Side-chain replacements in an antibody Fv against a probable Fe(2+)-trafficking protein

The target, a probable Fe(2+)-trafficking protein from Acinetobacter baumannii: MSRQVFCRKYQMEMEGLDFAPFPGAKGQEFFENVSKQAWQEWLQHQTTLINEKRLNVFEPEAKKFLEEQREKFFNNDESVEKAEGWKPE

The starting Fv: VH: QVQLVQSGAEVKKPGASVKVSCKASGYTFTSSAINWMRQAPGQGLEWMGWILTKSGSPTYADKFQGRVTFTLDTSISTAYMELSRLRSDDTAVYYCARPLSPDTQREYWGQGTLVTVSS VL: DVVMTQSPLSLPVTLGQPASISCRSSQSLLFIDGKNNLHWYLQKPGQSPQLLIYLASNRASGVPDRFSGSGSGTDFTLKISRVEAEDVGVYYCMQGRKRPQTFGQGTKLEIK

Co-folded model of the target and the binder:
Amino acid sequence: MSRQVFCRKYQMEMEGLDFAPFPGAKGQEFFENVSKQAWQEWLQHQTTLINEKRLNVFEPEAKKFLEEQREKFFNNDESVEKAEGWKPE
Amino acid sequence: QVQLVQSGAEVKKPGASVKVSCKASGYTFTSSAINWMRQAPGQGLEWMGWILTKSGSPTYADKFQGRVTFTLDTSISTAYMELSRLRSDDTAVYYCARPLSPDTQREYWGQGTLVTVSS
Amino acid sequence: DVVMTQSPLSLPVTLGQPASISCRSSQSLLFIDGKNNLHWYLQKPGQSPQLLIYLASNRASGVPDRFSGSGSGTDFTLKISRVEAEDVGVYYCMQGRKRPQTFGQGTKLEIK
């Protein structure tokens, strides 16, 4: 039995996450407003950024960078950091 | 079966307000959003914003910020759009819509509400 | 705002012949998620708009397979392989890539 949400990224009704992805107001915001599919796509992109930029995810600057990229990704913001080799076509 | 039924046509004078209702049936109202659009006579479509039907949290297109208010009455599965300080160029058919659901592969629109603003 | 430009704006077509409508955006509609957030609607005379194609190429439920969408980035095309009388109306493209969502000015398809 899947939970449905209006996914703000795709602007469609989609299957939602089973649980908030992290605690706090921001995690609850994603739980209510982002589909499971969109979150999984973000996790894939996040992993790519971590590997390509060799980020230490325990460092405050890396955490801040990834949080900024997460907001850009879910707002469909053109300034989101692209994976190496990505083309707009 | 999914249906969105809007309130009837309205004639208003400049400076007045109008409130259009959109009653939903045939699905779980509080699991989605309601989009609002308008279409001036002989013109194309214009997006006004949406309201999340669980939280009641609205998002407004910048053009309408400060003049439009989206509200809900979830007890009767109804969304409302109120536009204030009406001008003659607000004359349009106003539509509510349920967003596309991949399960149904359909998007459902209300029948439209003509609002005429004339002196 | 992303400007959506359709051509032609008026499209008289002989019944049974193909039709093609172009939609161009002022900015790329392709995002890093691999999706072009571009949709096509038909508004038949006296009716509300109805969704035909979503995310550039996916047909909505109940849409005949004579309708197809293609394109990527800034250039998109809606094709009707054989126009039928019921296809008369105004066709709009709409982008959902950036807020506010914006529509093209419309293409009026008529049978000549």
């Amino acid at each position: 039995m899947s939970r449905q949400v209006f996914c703000r990224k795709y602007q469609m009704e989609m299957e939602g996450l089973d649980f908030a992805p992290f605690p706090g107001a921001k995690g609850q915001e994603f739980f209510e407003n982002v589909s499971k599919q969109a979150w999984q796509e973000w996790l894939q992109h996040q992993t790519t950024l971590i590997n390509e930029k060799r980020l230490n995810v325990f460092e405050p600057e890396a955490k801040k960078f990834l949080e900024e990229q997460r907001e850009k990704f879910f707002n469909n913001d053109e300034s989101v950091e692209k994976a190496e080799g990505w083309k707009p076509e | 079966q999914v249906q969105l039924v809007q309130s009837g046509a309205e004639v208003k004078k400049p400076g007045a307000s109008v409130k259009v209702s959109c009653k939903a049936s045939g699905y779980t109202f509080t699991s989605s959003a309601i989009n609002w659009m308008r279409q001036a006579p002989g013109q194309g479509l214009e997006w006004m914003g949406w309201i999340l039907t669980k939280s009641g949290s609205p998002t407004y297109a910048d053009k309408f910020q400060g003049r439009v208010t989206f509200t809900l009455d979830t007890s009767i599965s109804t969304a409302y759009m109120e536009l204030s300080r009406l001008r003659s160029d607000d004359t349009a058919v106003y539509y509510c819509a349920r967003p596309l659901s991949p399960d149904t592969q359909r998007e459902y629109w209300g029948q439209g509400t003509l609002v005429t603003v004339s002196s | 705002d992303v400007v959506m430009t359709q051509s032609p704006l008026s499209l008289p077509v002989t019944l049974g012949q193909p039709a093609s409508i172009s939609c161009r955006s002022s900015q790329s509609l392709l995002f890093i998620d691999g999706k072009n957030n571009l949709h096509w609607y038909l508004q038949k005379p006296g009716q509300s708009p109805q969704l035909l194609i979503y995310l550039a190429s996916n047909r909505a439920s109940g849409v005949p397979d004579r309708f197809s969408g293609s394109g990527s980035g800034t250039d998109f095309t809606l094709k009707i392989s054989r126009v039928e009388a019921e296809d008369v109306g105004v066709y709009y493209c709409m982008q959902g890539r950036k807020r506010p969502q914006t529509f093209g000015q419309g293409t009026k398809l008529e049978i000549k």

The heavy chain meets the target's strands at Phe6, Gln11, Met12 and Glu13. The light chain shares Gln11 and Met12, and reaches helical Glu41, His45 and Phe73 and loop residues including Lys9, Tyr10, Asn76 and Trp86. All structures and effects on binding here are computed from a modelled interface, and none is measured.

Antibody residues are marked heavy or light and numbered sequentially along each chain; unmarked residues are the target's. Each design is compared with the parent sequence, the best so far.

1. Before heavy p.Pro99His goes on the order sheet, does it hurt binding? Prediction: Probably, yes. In CDR-H3, the proline rests against Phe6, whereas the histidine meets Met12 and the Fv sits differently on the target. Proline's rigid ring may help shape the loop, though the altered pose makes a local explanation uncertain. The parent sequence stays.

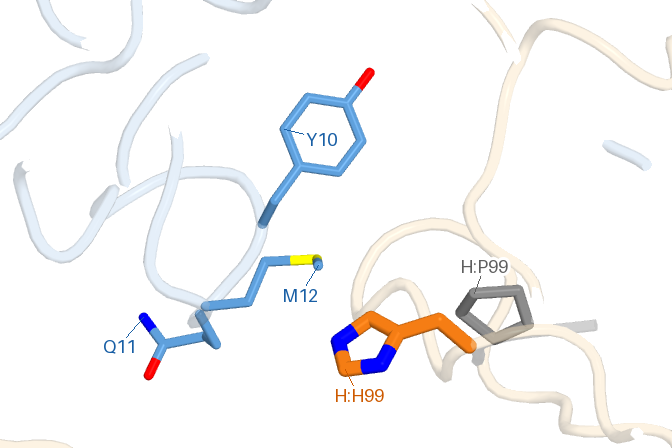
Heavy p.Pro99His, with the parent laid onto the new pose, shows the old side chain in gray, the new in orange and target Tyr10, Gln11 and Met12 in blue. In every panel, a dashed line is a polar contact in that particular model; only those that persist from model to model count as bonds in the text.

2. Does the light p.Gln101Arg design gain or lose affinity? Prediction: It loses affinity. Both residues hydrogen-bond to Gln11 from CDR-L3, and arginine also packs against it. Elsewhere, contacts form with Tyr10 and Glu89, but heavy Arg98 stops packing against Glu13 and light Leu55 leaves Met12. Fitting the longer, charged side chain may disturb the hold on this strand. Glutamine is retained.

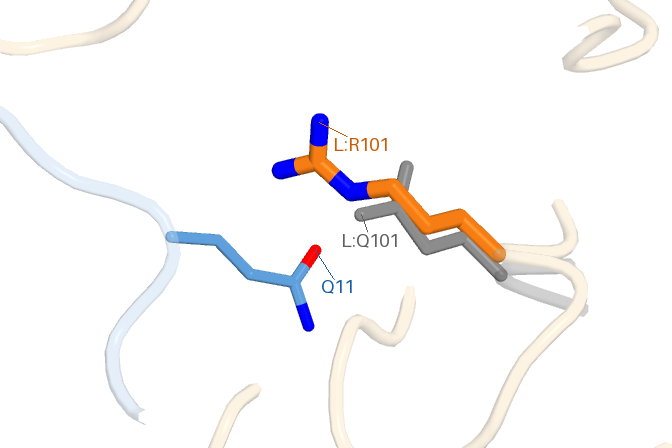
Light p.Gln101Arg is shown beside target Gln11.

3. Are heavy p.Ser32Ile, heavy p.Trp50Met, heavy p.Asp103Tyr and light p.Phe31Tyr together favourable or unfavourable for binding? Prediction: Neither; the set looks neutral. The pose nevertheless changes. Heavy position 32 trades a hydrogen bond to Glu13 for packing against Met12, and heavy position 50 leaves Phe6 and Gln11, only grazing Glu13. Heavy Tyr103 hydrogen-bonds to Glu41 and meets Lys9, Trp86 and Pro88, where aspartate merely brushes Gln4. Light position 31 moves from Phe73, Asn76 and Val80 to Phe6, Arg8 and Asn33. Gains may offset losses, and the parent sequence stands.

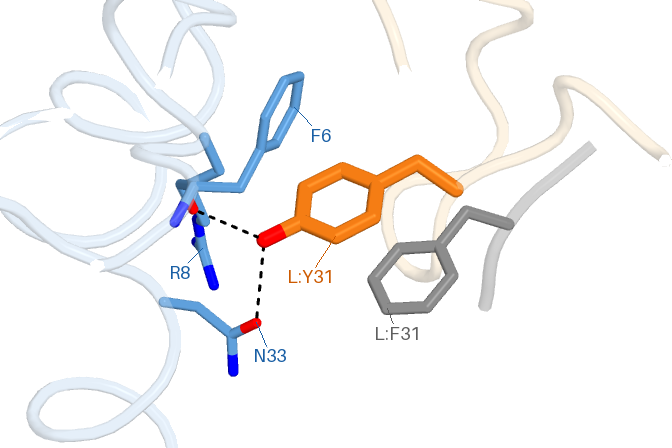
Light p.Phe31Tyr appears with target Phe6, Arg8 and Asn33, the parent overlaid on the new pose.

4. What is the expected effect of light p.Lys35Leu on binding? Prediction: Essentially none. Leucine preserves this CDR-L1 position's packing against Tyr10 but cannot make lysine's salt bridge to Glu41. Either the bridge contributes little, or new hydrogen bonds from heavy Ser31 to Phe6 and light Ser72 to Glu89 compensate. Lysine stays.

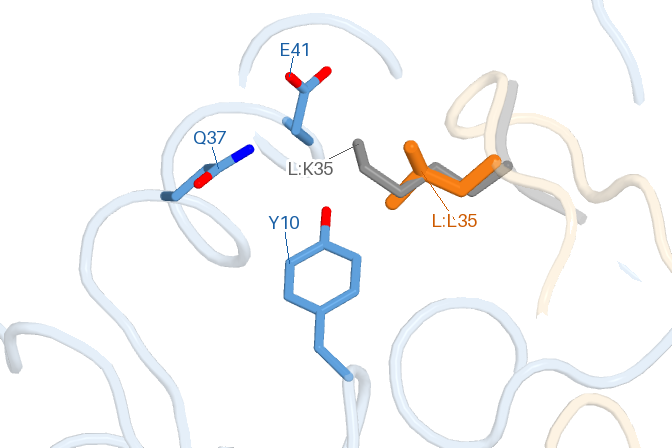
Light p.Lys35Leu is drawn with target Tyr10, Gln37 and Glu41.

5. Before heavy p.Trp50Tyr, heavy p.Leu100Asn, light p.Phe31Arg and light p.Lys98Tyr are ordered together, do they hurt binding? Prediction: Yes, binding suffers greatly. In the parent sequence, heavy Trp50 covers Phe6 and Gln11, heavy Leu100 lies along Met12 and Glu13, light Phe31 meets Phe73, Asn76 and Val80, and light Lys98 touches Glu78. The new Fv cannot be placed reliably, so its contacts are unknown. Lost hydrophobic packing is a plausible cause, but no single replacement can be blamed. None is kept.

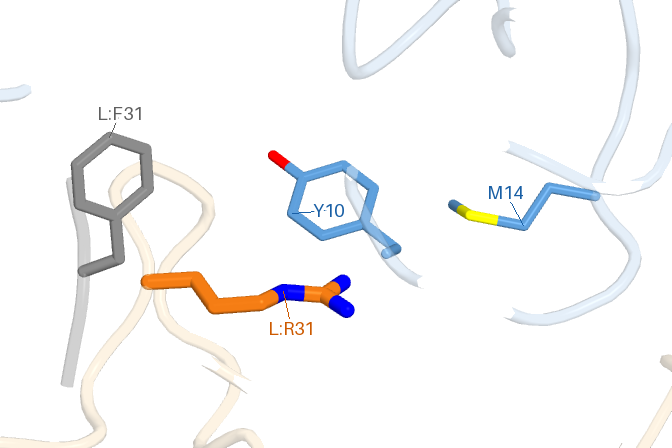
Light p.Phe31Arg appears with target Tyr10 and Met14, the parent overlaid on the new pose.

6. Does a design with light p.Asp33Ser, p.Asn37Leu, p.Gly96Thr and p.Arg97Tyr gain or lose affinity? Prediction: It gains a great deal. In CDR-L1, light position 33 gives up a salt bridge to Lys9 and settles against Glu41, which plausibly prefers a neutral neighbour. Light Leu37, like the asparagine, makes only glancing contact. In CDR-L3, light Thr96 keeps glycine's backbone hydrogen bond to Gln11 and adds packing, while light Tyr97, like the arginine, packs and hydrogen-bonds at Asn76. Light Phe31 also leaves Val80 and meets Lys9 and Tyr10. The credit cannot be divided, and all four replacements enter the parent sequence.

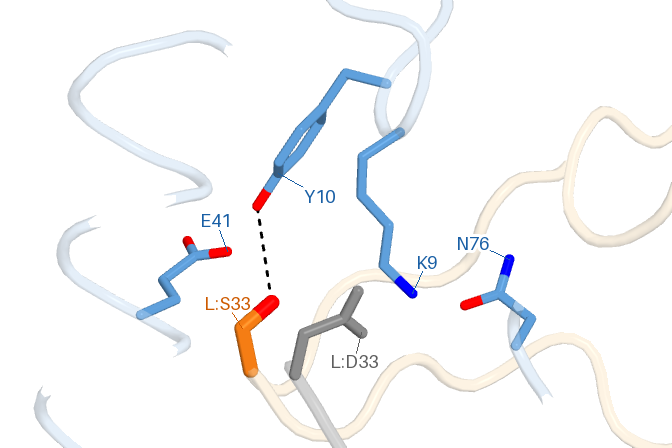
Light p.Asp33Ser is shown among target Lys9, Tyr10, Glu41 and Asn76.

7. On this parent sequence, is light p.Gln101Arg favourable or unfavourable? Prediction: Neither; it looks neutral. Arginine keeps the hydrogen bond to Gln11 but lacks the packing that glutamine now makes there, and light-chain contacts with Glu89 and Tyr10 drop away. Comparison with design 2 suggests that its cost depends on the surrounding residues, although the contacts do not explain how. Glutamine remains.

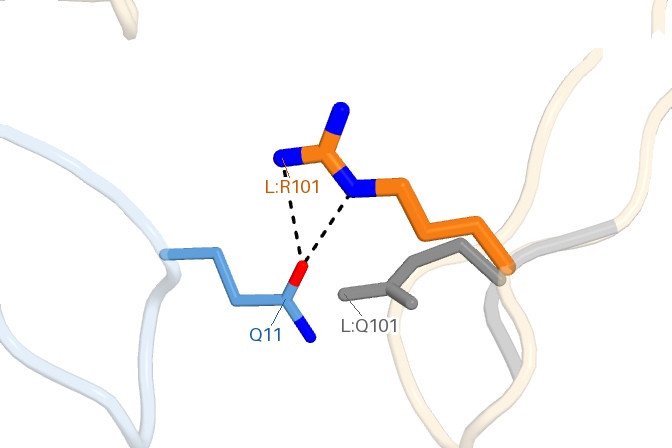
Light p.Gln101Arg is drawn next to target Gln11.

8. In brief, how is light p.Ile32Gly expected to affect binding? Prediction: It should diminish binding. The CDR-L1 isoleucine nestles against His45, Phe73 and Val80, while glycine scarcely reaches Glu41 and Phe73. Removing the branched side chain probably uncovers this largely hydrophobic patch and loosens the loop. New contacts from light Phe31 to Ala38 and Glu41 apparently fail to compensate. Isoleucine is retained.

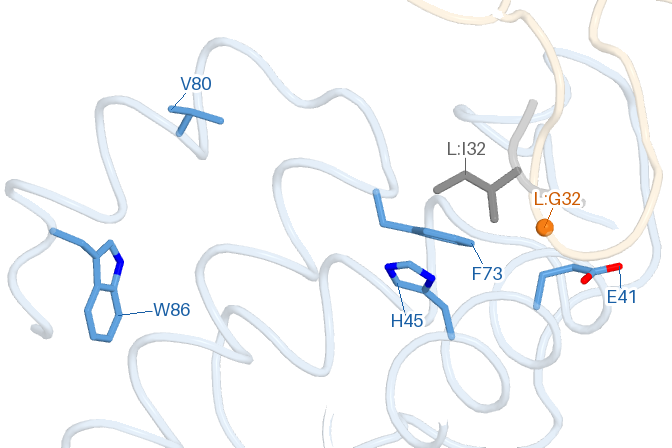
Light p.Ile32Gly is shown with target Glu41, His45, Phe73, Val80 and Trp86.

9. Before light p.Phe31Asp is ordered, does it hurt binding? Prediction: No, it helps. The CDR-L1 phenylalanine lies against Lys9 and Tyr10, whereas aspartate forms a salt bridge with Lys9, whose bridge to light position 33 disappears in design 6. A complementary charge seems to suit this spot better than a ring. Light Tyr97 also gains a hydrogen bond to the Asn76 backbone. Aspartate joins the parent sequence.

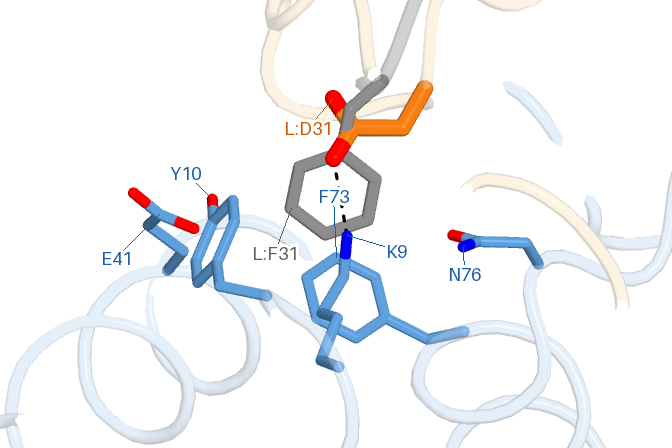
Light p.Phe31Asp appears among target Lys9, Tyr10, Glu41, Phe73 and Asn76.

10. Does heavy p.Pro102Leu raise or lower affinity? Prediction: It raises affinity. This CDR-H3 proline touches Met12 and Met14. Leucine keeps the Met14 contact and adds a backbone-to-backbone hydrogen bond with Glu13. Unlike proline, it has an amide hydrogen and a more flexible backbone, which may let the loop pair better with the target's strand. The replacement is carried forward.

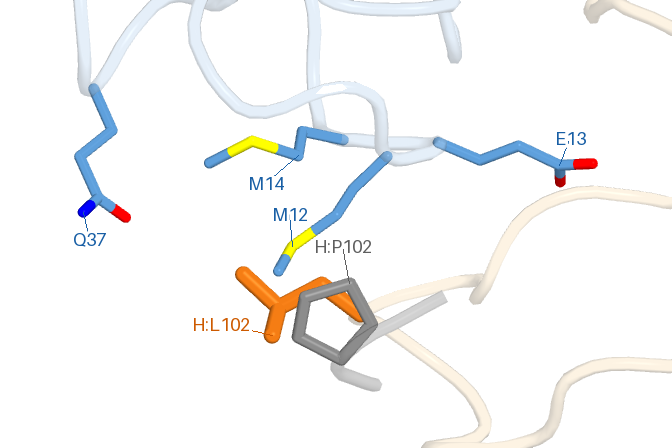
Heavy p.Pro102Leu is drawn with target Met12, Glu13, Met14 and Gln37.

11. Is light p.His39Phe favourable or unfavourable for binding? Prediction: It looks neutral. The CDR-L1 histidine hardly reaches Met12, while the more hydrophobic phenylalanine packs against it. Light Thr96, however, loses its backbone hydrogen bond to Gln11, perhaps cancelling the benefit. Histidine stays.

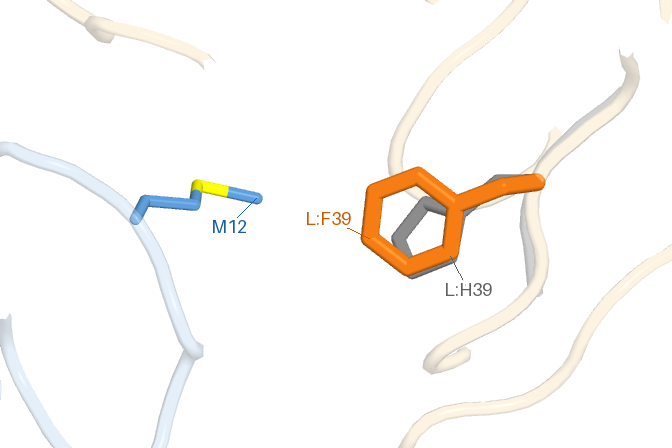
Light p.His39Phe is shown beside target Met12.

12. What effect on binding is expected from light p.Ser33Asn? Prediction: No appreciable effect. Serine already packs against Glu41 and hydrogen-bonds to it. Asparagine does both, adding a hydrogen bond to Tyr10 and contact with Phe73, while light Ile32 loses touch with Lys82. Either small polar residue seems adequate, and serine is kept.

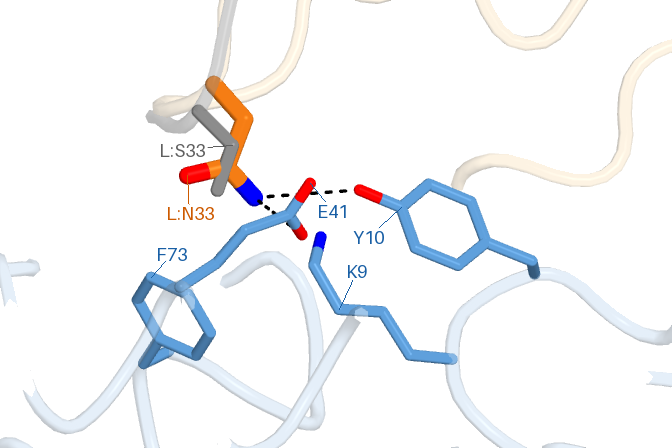
Light p.Ser33Asn appears with target Lys9, Tyr10, Glu41 and Phe73.

13. Before heavy p.Ser32Asn goes on the order sheet with light p.Ile32Gly, p.Leu37Ala and p.Tyr97Arg, does the set hurt binding? Prediction: Yes, severely. In the parent sequence, heavy Ser32 hydrogen-bonds to Glu13, light Ile32 contacts His45, Phe73, Val80, Lys82 and Trp86, light Leu37 leans on Tyr10, and light Tyr97 engages Asn76. No trustworthy pose emerges for the new Fv. Design 8 suggests that the glycine contributes, but the other replacements' shares are unknown. The parent sequence stands.

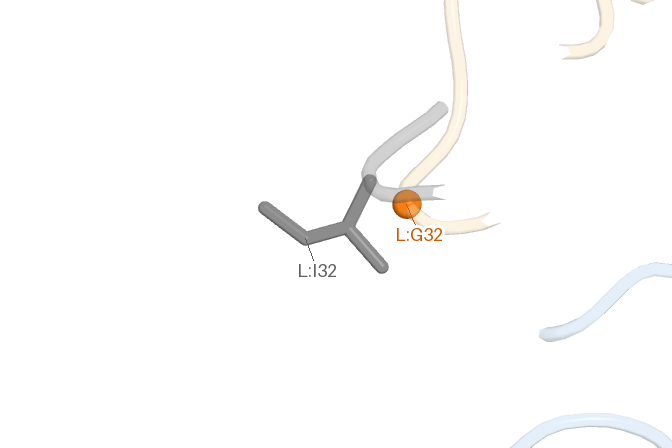
Light p.Ile32Gly is shown with the parent overlaid on the new pose and no target residue near enough to draw.

14. Does a design combining heavy p.Trp50Phe and p.Leu100Tyr with light p.Ser33Trp and p.Gln101Tyr gain or lose affinity? Prediction: It loses affinity. The smaller ring at heavy position 50 keeps Phe6 but loses Gln11. Light Trp33 spreads across Glu41, Gln44 and Trp86 without serine's hydrogen bond, while both tyrosines preserve their predecessors' contacts along Gln11 to Glu13. Hydrogen bonds from light Gln27 to Glu78 and light Ile32 to Trp86 also disappear. These losses may outweigh added CDR-H3 packing against Gln4 and Met12, though no replacement is isolated. None is kept.

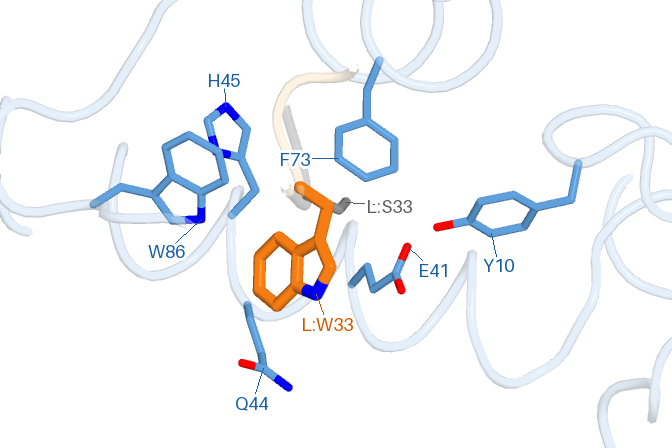
Light p.Ser33Trp is drawn with target Tyr10, Glu41, Gln44, His45, Phe73 and Trp86.

Design 10 is the best overall, with a confidently modelled interface and far better predicted binding than the start. It carries heavy p.Pro102Leu and light p.Phe31Asp, p.Asp33Ser, p.Asn37Leu, p.Gly96Thr and p.Arg97Tyr.

Its sequence: VH: QVQLVQSGAEVKKPGASVKVSCKASGYTFTSSAINWMRQAPGQGLEWMGWILTKSGSPTYADKFQGRVTFTLDTSISTAYMELSRLRSDDTAVYYCARPLSLDTQREYWGQGTLVTVSS VL: DVVMTQSPLSLPVTLGQPASISCRSSQSLLDISGKNLLHWYLQKPGQSPQLLIYLASNRASGVPDRFSGSGSGTDFTLKISRVEAEDVGVYYCMQTYKRPQTFGQGTKLEIK

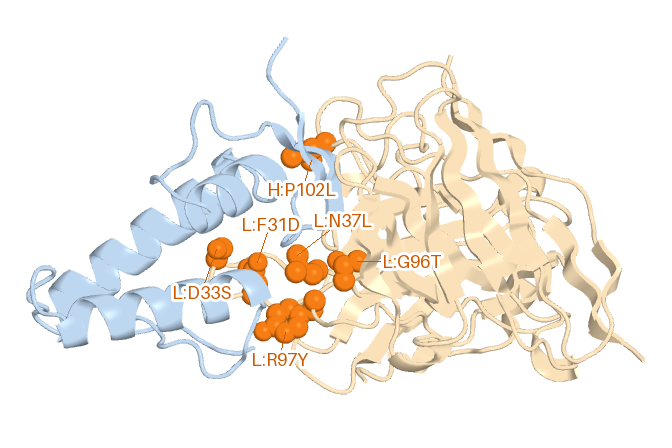
The whole final complex shows the target in pale blue, the Fv in pale orange and side chains that differ from the start as orange spheres.

Along the target's strands, the predictions favour hydrophobic cover for Phe6, supplied by heavy Ala33, Trp50, Leu52 and Pro99. They favour leucines at heavy positions 100 and 102, which pair their backbones with Glu13 and touch the flanking methionines. Heavy Ser32 and Arg98 give Glu13 polar partners, as light Thr96 and Gln101 do for Gln11.

Across the helices and loops, they favour an acid at light position 31 facing Lys9, a branched hydrophobic side chain at light position 32, and a small, neutral polar one at light position 33 beside Glu41. Light Leu37 against Tyr10 and light Tyr97 against Asn76 are supported only as part of a group. The predictions argue against stripping light Ile32 of its side chain, against the combined replacements in designs 5, 13 and 14, and probably against histidine at heavy position 99. Arginine at light position 101 is neutral at best, and extra contacts at light positions 33 and 39 bring no predicted gain.